# Antibody Fv against an actinomycete helix-turn-helix protein

The binder covers a largely helical surface of a helix-turn-helix protein from Actinomycetes. Glutamates line one helix, a tryptophan and a phenylalanine form an aromatic patch beside them, and the site continues over a short loop to a later helix. All structures and binding effects here are computed estimates, and none has been confirmed by experiment.

Target: MVRNALPARLWSHQEAAEFLGLTPATLHQINYRGTGPRSYKVGRLRKYDPADIAAWLNQRASQPSAA

Starting Fv: VH: QVQLQQSGAELARPGASVKLSCKATGYTSTRYLIQWVKQRPGQGMEWIGAIVFEDDVTRYTQKFKGKATLTADKSSSTAFMQLRSLASEDSAVYYCARKDMDQSSTGPVYWGQGTTLTVSS VL: QAVVTQESALTTSPGETVTLTCRSSTGAVTDDYSLNWVQEKPDHLFTGLIGGTSNRNPGVPARFSGSLIGDKAALTITGAQTEDEAIYFCALSYDLHWVFGGGTKLTVL

In silico complex, binder last:
Amino acid sequence: MVRNALPARLWSHQEAAEFLGLTPATLHQINYRGTGPRSYKVGRLRKYDPADIAAWLNQRASQPSAA
Amino acid sequence: QVQLQQSGAELARPGASVKLSCKATGYTSTRYLIQWVKQRPGQGMEWIGAIVFEDDVTRYTQKFKGKATLTADKSSSTAFMQLRSLASEDSAVYYCARKDMDQSSTGPVYWGQGTTLTVSS
Amino acid sequence: QAVVTQESALTTSPGETVTLTCRSSTGAVTDDYSLNWVQEKPDHLFTGLIGGTSNRNPGVPARFSGSLIGDKAALTITGAQTEDEAIYFCALSYDLHWVFGGGTKLTVL
């Protein structure tokens, strides 16, 4: 895992929520449940790699709808 | 002020492809989404997908995967949507809309003026 | 797949108060997801009105207000004017899907 190569274009929690069509509170709930996209702590802020957001979204889109 | 200028009306034959553009004018220093919406006469609006202009990250509604491809050209501040394998049901007005990603989830959405696509035999 | 339902048409008169609603097939509309109200005037003129439950966009007249009423989102026009004759769409984003309602045609006579 290449931790030193984190892109300069990390998204804030609000930016990630906005892309996903979620409120920041809803994304927080998803993270609390442990089902959210990969994220990183930078200081006290949660940051997201856009590639991890896209991967998480694609994984959900490729699964059958929950019954 | 931020304005979205969309390309002019398009006339196409079935089976062809078309590339619609949406140019953002005005200064912006923030990360933003360009979203695309389809409206057919007498029908509601359908969300097609979005692209994060600076990062080229996209998402699509399942219906439009394979039909639409979103791209961005940072040098011209222009987002594009290519529609392939055109059919009569692709005839519609297509809008782009912008929302800054670093603002509140309740922040404003700015709309382009729309591009009319007519697919005729 | 969620369905967002709006009144197909409403008629009001200048000076009256009218409320448009937006219902989700998945349950009560809450502030757990993004909500937007958009006005379409003739010549395909789209204007964002309300972001989220109640945040009026800059430049939108104060007679437009957003709220949650029971299980639905609502757009209220207090003191309707003839230029408010338009089609009003709501859009809901929840569970990673963005869905528009069918739009409400508002006639002001």

Numbering runs sequentially along each chain, without an antibody scheme. Binder residues are marked heavy or light.

At the start, heavy R31 and K99 form salt bridges with target E15 and E18, respectively. Heavy CDR2 covers target W11 and F19, while light CDR3 reaches target G21 and R60. Each variant is built on and compared with the baseline, the best design so far.

## 1. Heavy R59D, light S93G

Heavy R59D with light S93G is predicted to be strongly unfavorable for binding. In the baseline, heavy R59 rests against target F19 and L57 and hydrogen-bonds to the L20 backbone, while light S93 bonds to the target G21 backbone. The variant cannot be placed reliably. A short carboxylate and a glycine probably cannot maintain those bonds.

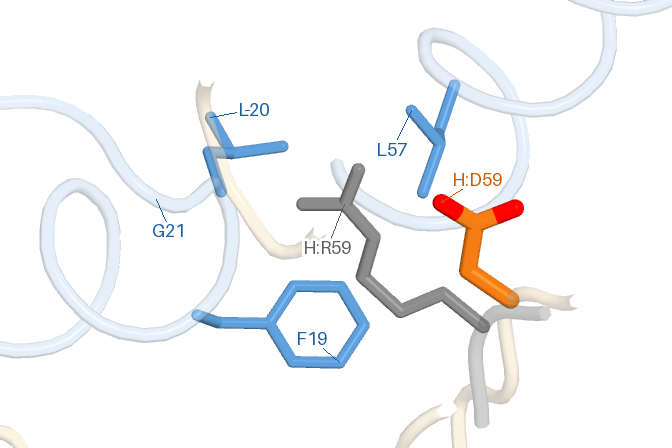
Heavy R59D is overlaid on the baseline pose, with the old side chain gray, the new one orange and target F19, L20, G21 and L57 blue. Here and below, any dashes link polar atoms that lie close in one sampled model; a bond that most other predictions lack is treated as absent in the text.

## 2. Heavy R31K, heavy R59N

The variant with heavy R31K and R59N gives a predicted affinity loss. Heavy R31 ordinarily lies against target W11 while pairing with E15, and heavy R59 reaches the target L20 backbone. The new pose is uncertain. Lysine lacks arginine's flat guanidinium group and asparagine lacks its reach, so either could contribute.

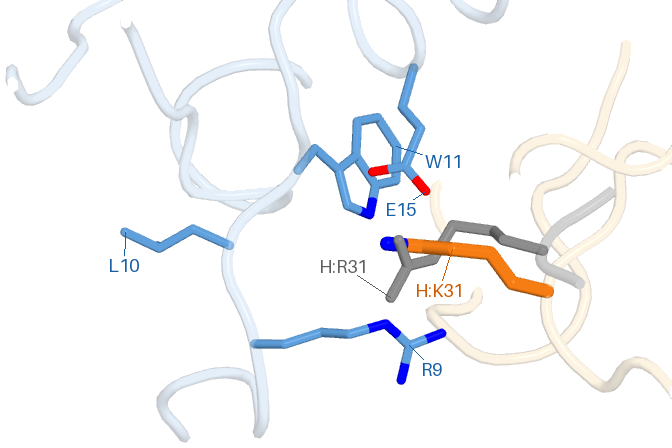
Heavy R31K is shown with target R9, W11 and E15.

## 3. Heavy R31I, heavy V57F, light Y33R

The call for heavy R31I and V57F with light Y33R: predicted binding is sharply down. No dependable pose emerges. Isoleucine cannot keep the salt bridge to target E15, and phenylalanine may crowd target W11 and F19 where valine fits. Light Y33 only grazes target T23, so its part is unclear.

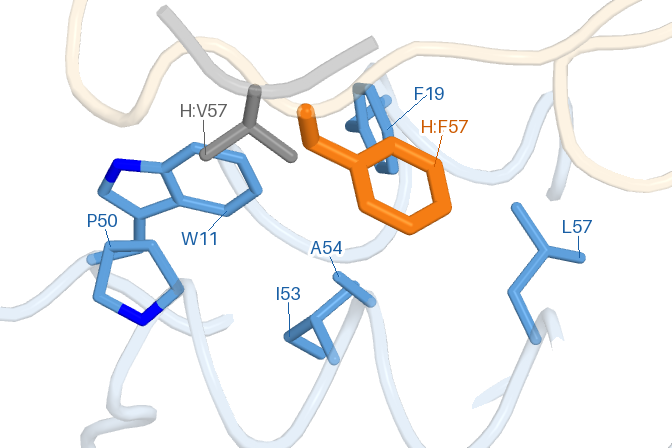
Heavy V57F is overlaid on the baseline pose near target W11, F19, P50 and A54.

## 4. Heavy L33F, light L96E

With heavy L33F and light L96E, predicted binding improves. Heavy L33 contacts target E18 and F19, whereas the new ring contacts F19. Nearby, heavy D55 gains target P50, and heavy V57 gains target P50 and A54. Light E96 has no stable contact, giving up leucine's packing with target L20, L22, W56, L57 and R60. An aromatic pairing may seat the heavy chain well enough to outweigh that loss, though neither mutation is isolated. Both enter the baseline.

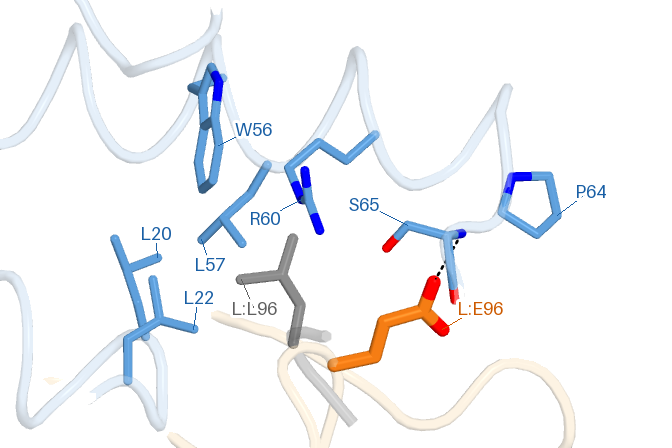
Light L96E is shown with target L20, L22, W56, L57 and R60.

## 5. Light S34L, light Y94H

Light S34L with Y94H is predicted to be favorable for binding. Where serine merely brushes target G21, leucine lies along G21, L22 and T23. Light position 94 stays marginal, shifting from target L20 and G21 to L22. Light E96 now contacts target L22 and makes a backbone-to-backbone hydrogen bond with G21, although light D95 loses its salt bridge to target R60. Fuller coverage of the loop plausibly explains the gain, and both mutations are kept.

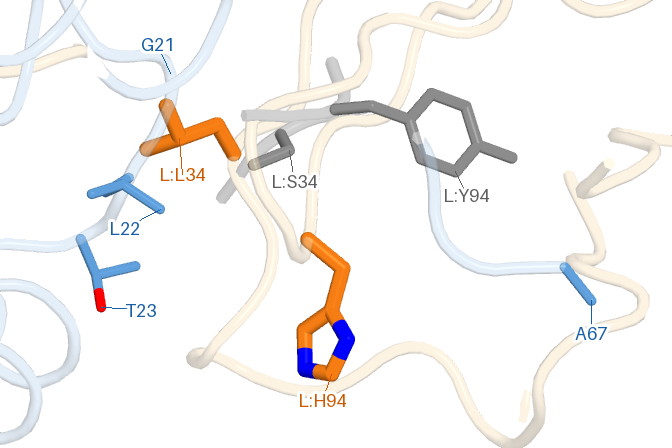
Light S34L and Y94H are shown with target G21, L22 and T23.

## 6. Heavy S29T, heavy D55R

Heavy S29T with D55R leads to a large predicted affinity loss. Heavy D55 hydrogen-bonds to target W11 and touches P50, whereas arginine forms a salt bridge with target D49. Heavy R31 and V57 also lose target W11, and light E96 loses its bond to target G21. Heavy position 29 makes no lasting contact either way. The new charge pair and some extra light-chain packing apparently cannot repay uncovering the tryptophan.

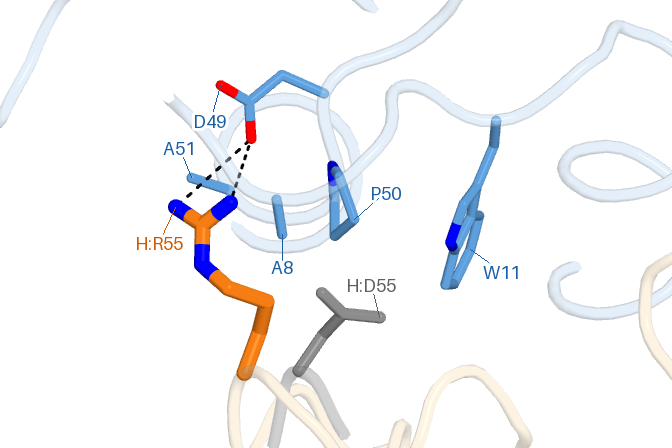
Heavy D55R is shown with target W11, D49 and P50.

## 7. Heavy F33L, light W98Y

For heavy F33L with light W98Y, computed binding is far down. In this baseline heavy F33 contacts target E18 and F19, and leucine retains only F19. Light position 98 loses a faint contact with target G21. The heavy CDR2 contacts with target P50 and A54, gained in variant 4, disappear. This suggests that the phenylalanine helps position that loop, although a second mutation again accompanies the change.

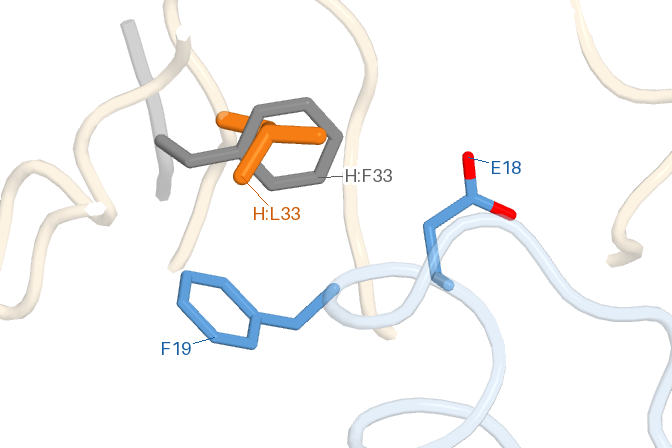
Heavy F33L is shown with target E18 and F19.

## 8. Heavy F33R, heavy D102Y

With heavy F33R and D102Y, modelled binding suffers badly. The variant has no trustworthy pose. Arginine could in principle pair with target E18, but it replaces a ring beside target F19 with a charge that may be costly to bury. Heavy D102 only skims target E15, and tyrosine adds bulk there.

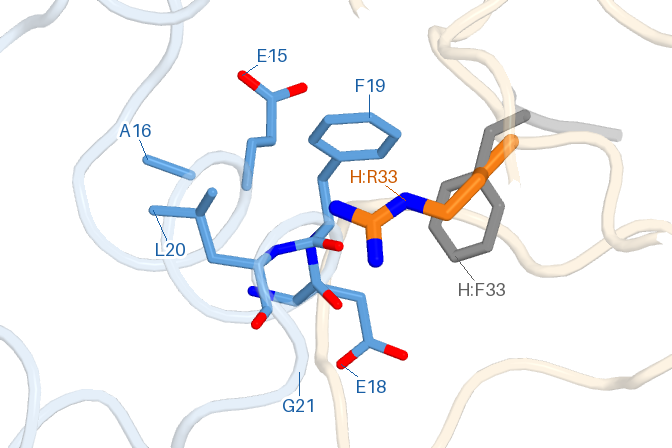
Heavy F33R is overlaid on the baseline pose near target E15, E18 and F19.

## 9. Heavy F33M, heavy V52Y

Heavy F33M with V52Y is predicted to be highly unfavorable for binding. Both original residues meet target F19, and heavy V52 also meets target W11. The new contacts are unresolved. Tyrosine may overfill the valine's space, while flexible methionine may be a poor substitute for a flat ring.

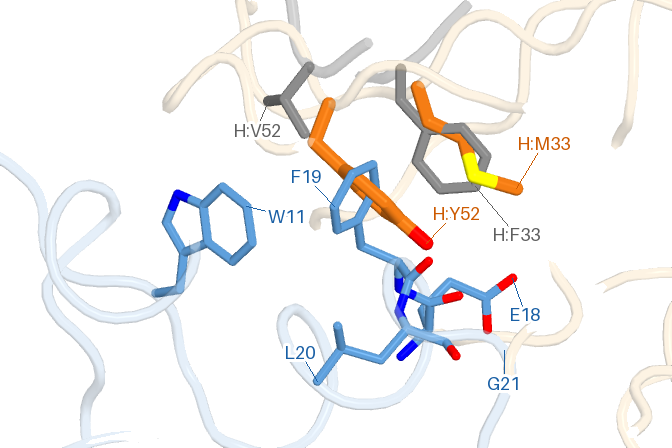
Heavy V52Y and F33M are overlaid on the baseline pose near target W11, E18 and F19.

## 10. Heavy D102G, heavy S105M, light H97N

The variant with heavy D102G, heavy S105M and light H97N gives a predicted affinity gain. Both heavy positions previously make only glancing contact. Now the heavy G102 backbone hydrogen-bonds to target E18, and heavy M105 lies across target Q14, E18 and P24. Heavy K99 loses packing with target E18 but keeps its salt bridge, and light position 97 still has no steady partner. Glycine may remove repulsion from the acidic helix while methionine covers more of it. All three mutations join the baseline.

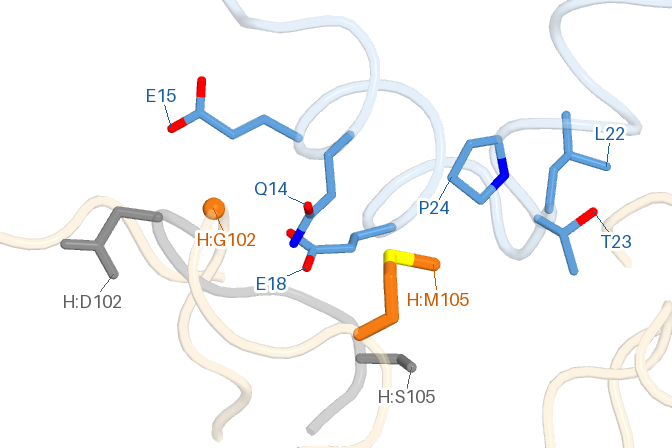
Heavy S105M and D102G are shown with target Q14, E15, E18 and P24.

## 11. Heavy R31F, heavy F33H, heavy D55M

The call for heavy R31F, F33H and D55M: predicted binding is steeply down. No reliable pose separates their effects. Phenylalanine removes a positive charge near target R9 but forfeits the salt bridge to E15. Histidine offers target F19 a more polar ring, and methionine is unlikely to keep the hydrogen bond to target W11.

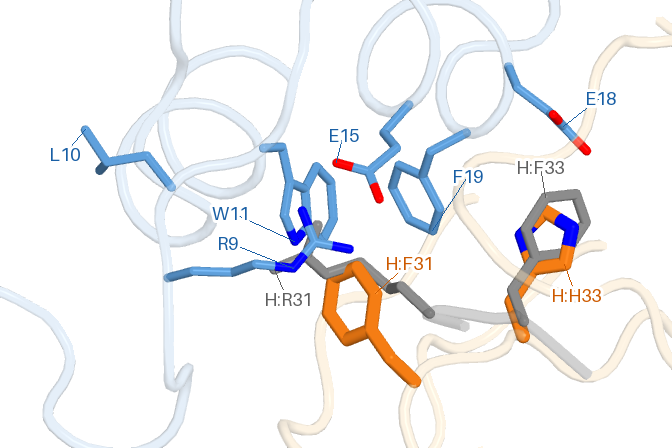
Heavy R31F and F33H are shown with target R9, W11, E15 and F19.

## 12. Heavy V52L, heavy V57Y, heavy M101V

With heavy V52L, V57Y and M101V, expected binding suffers greatly. All three original residues touch target W11, and the valines also touch target F19. The variant's placement is uncertain, but enlarging the valines may crowd this patch, while shortening the methionine may leave a gap by target W11 and E15.

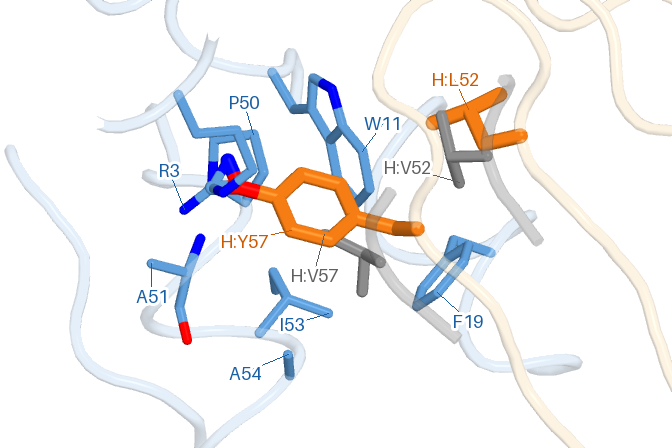
Heavy V57Y and V52L are shown with target W11, F19, P50 and A54.

## 13. Heavy S29D, heavy F33N

Heavy S29D with F33N is computed to be very unfavorable for binding. Phenylalanine's packing against target E18 and F19 shrinks to a slight touch on F19, and heavy G102 loses its bond to target E18. Heavy position 29 engages the target in neither form, so the missing ring is the likelier cause.

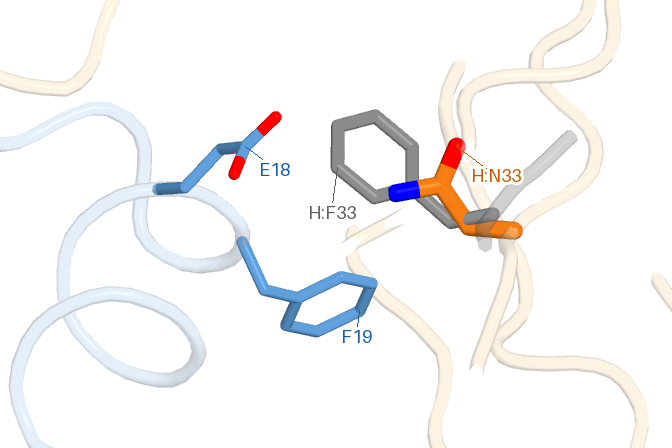
Heavy F33N is shown with target E18 and F19.

## 14. Heavy D55L, heavy R59K

Heavy D55L with R59K brings a large predicted affinity loss. Leucine still contacts target W11 and P50 but cannot hydrogen-bond to the tryptophan. Lysine keeps arginine's packing on target F19, L20 and L57, bonding to the L20 backbone where this baseline uses F19. Heavy V57 loses target W11, and light E96 loses its bond to target G21. With so much packing preserved, the altered hydrogen bonds are a plausible cause.

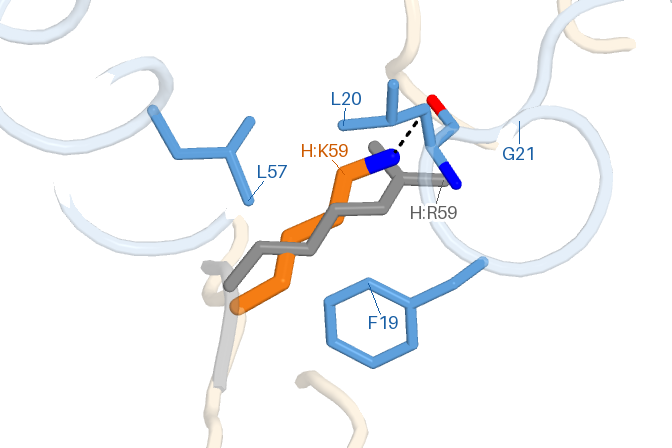
Heavy R59K is shown with target F19, L20, G21 and L57.

## 15. Heavy R31K, heavy D100T

For heavy R31K with D100T, predicted binding is markedly down. Lysine stays against target W11 but loses the salt bridge to E15 and presses on positively charged target R9. Heavy M105 also loses target Q14, while heavy position 100 hardly reaches target E18 before or after. As variant 2 hints, positive charge alone seems insufficient at heavy position 31.

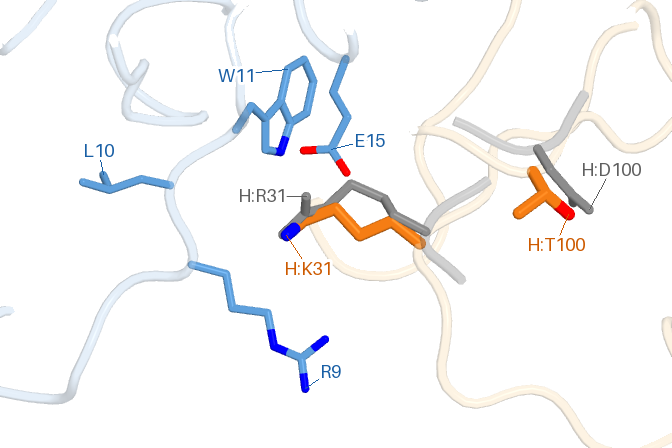
Heavy R31K and D100T are shown with target R9, W11 and E15.

## 16. Heavy F33M, heavy T58G, heavy G102Y

With heavy F33M, T58G and G102Y, computed binding suffers severely. The variant yields no convincing pose. Methionine again removes the ring beside target F19, and tyrosine may disfavor the backbone shape that lets glycine bond to target E18. Heavy T58 scarcely contacts target F19 and L57, though glycine there could loosen its loop.

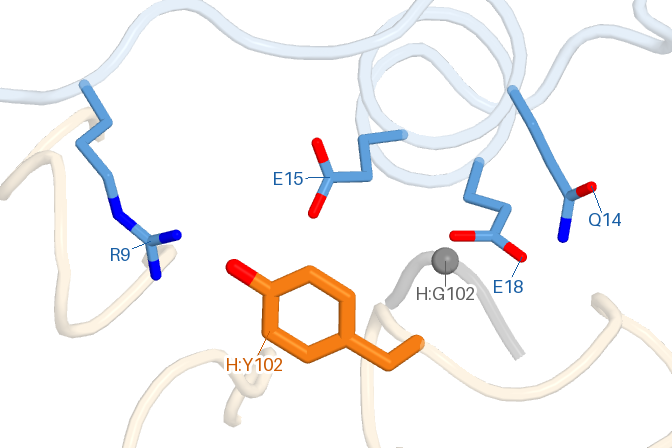
Heavy G102Y is overlaid on the baseline pose near target Q14, E15 and E18.

## 17. Heavy V57S, heavy S104A

Heavy V57S with S104A is predicted to be strongly unfavorable for binding. Heavy V57 nestles among target W11, F19, P50 and A54, whereas heavy S104 only brushes target Q14 and E18. The new contacts cannot be read reliably, but a small polar serine probably suits the valine's nonpolar surroundings poorly.

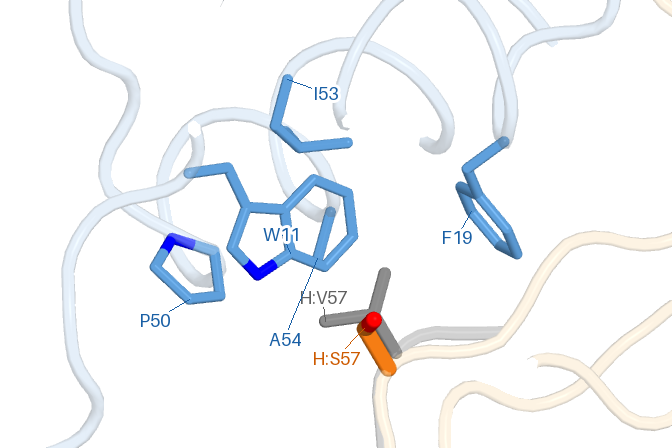
Heavy V57S is overlaid on the baseline pose near target W11, F19, P50 and A54.

## Final design

Variant 10 is the best overall, with a confidently modelled interface and far better predicted binding than the start. It carries heavy L33F, D102G and S105M, and light S34L, Y94H, L96E and H97N.

Final Fv: VH: QVQLQQSGAELARPGASVKLSCKATGYTSTRYFIQWVKQRPGQGMEWIGAIVFEDDVTRYTQKFKGKATLTADKSSSTAFMQLRSLASEDSAVYYCARKDMGQSMTGPVYWGQGTTLTVSS VL: QAVVTQESALTTSPGETVTLTCRSSTGAVTDDYLLNWVQEKPDHLFTGLIGGTSNRNPGVPARFSGSLIGDKAALTITGAQTEDEAIYFCALSHDENWVFGGGTKLTVL

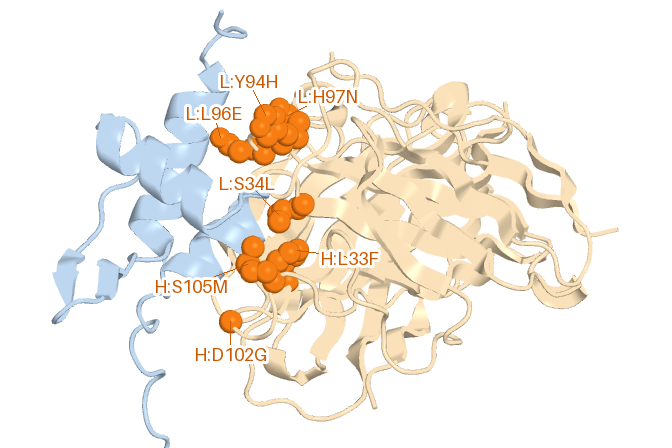
The whole final complex shows the target in pale blue, the binder in pale orange and the side chains that differ from the start as orange spheres.

## What this target wants from a binder

Every variant combines mutations, so preferences at single positions are inferences. Around target W11 and F19, the predictions favor a close nonpolar fit: phenylalanine at heavy 33, compact valines at heavy 52 and 57, and methionine at heavy 101. At the edges, they favor heavy D55 to accept a hydrogen bond from target W11 and heavy R59 to donate one to the target backbone.

Along the acidic helix, they favor heavy R31 against target E15 and heavy K99 against target E18, with glycine at heavy 102 and a long nonpolar side chain at heavy 105. At the target loop, they favor leucine at light 34 over target G21 and L22, plus hydrogen bonds to the G21 backbone from light S93 and the backbone of light E96. In the final model, light E96 also pairs with target R60.

The predictions argue against removing the phenyl ring at heavy 33, making heavy 52 or 57 bulkier, making heavy 57 polar, or putting a large ring at heavy 102. They also disfavor giving up the hydrogen bond to target W11, or treating lysine as interchangeable with arginine at heavy 31 and 59.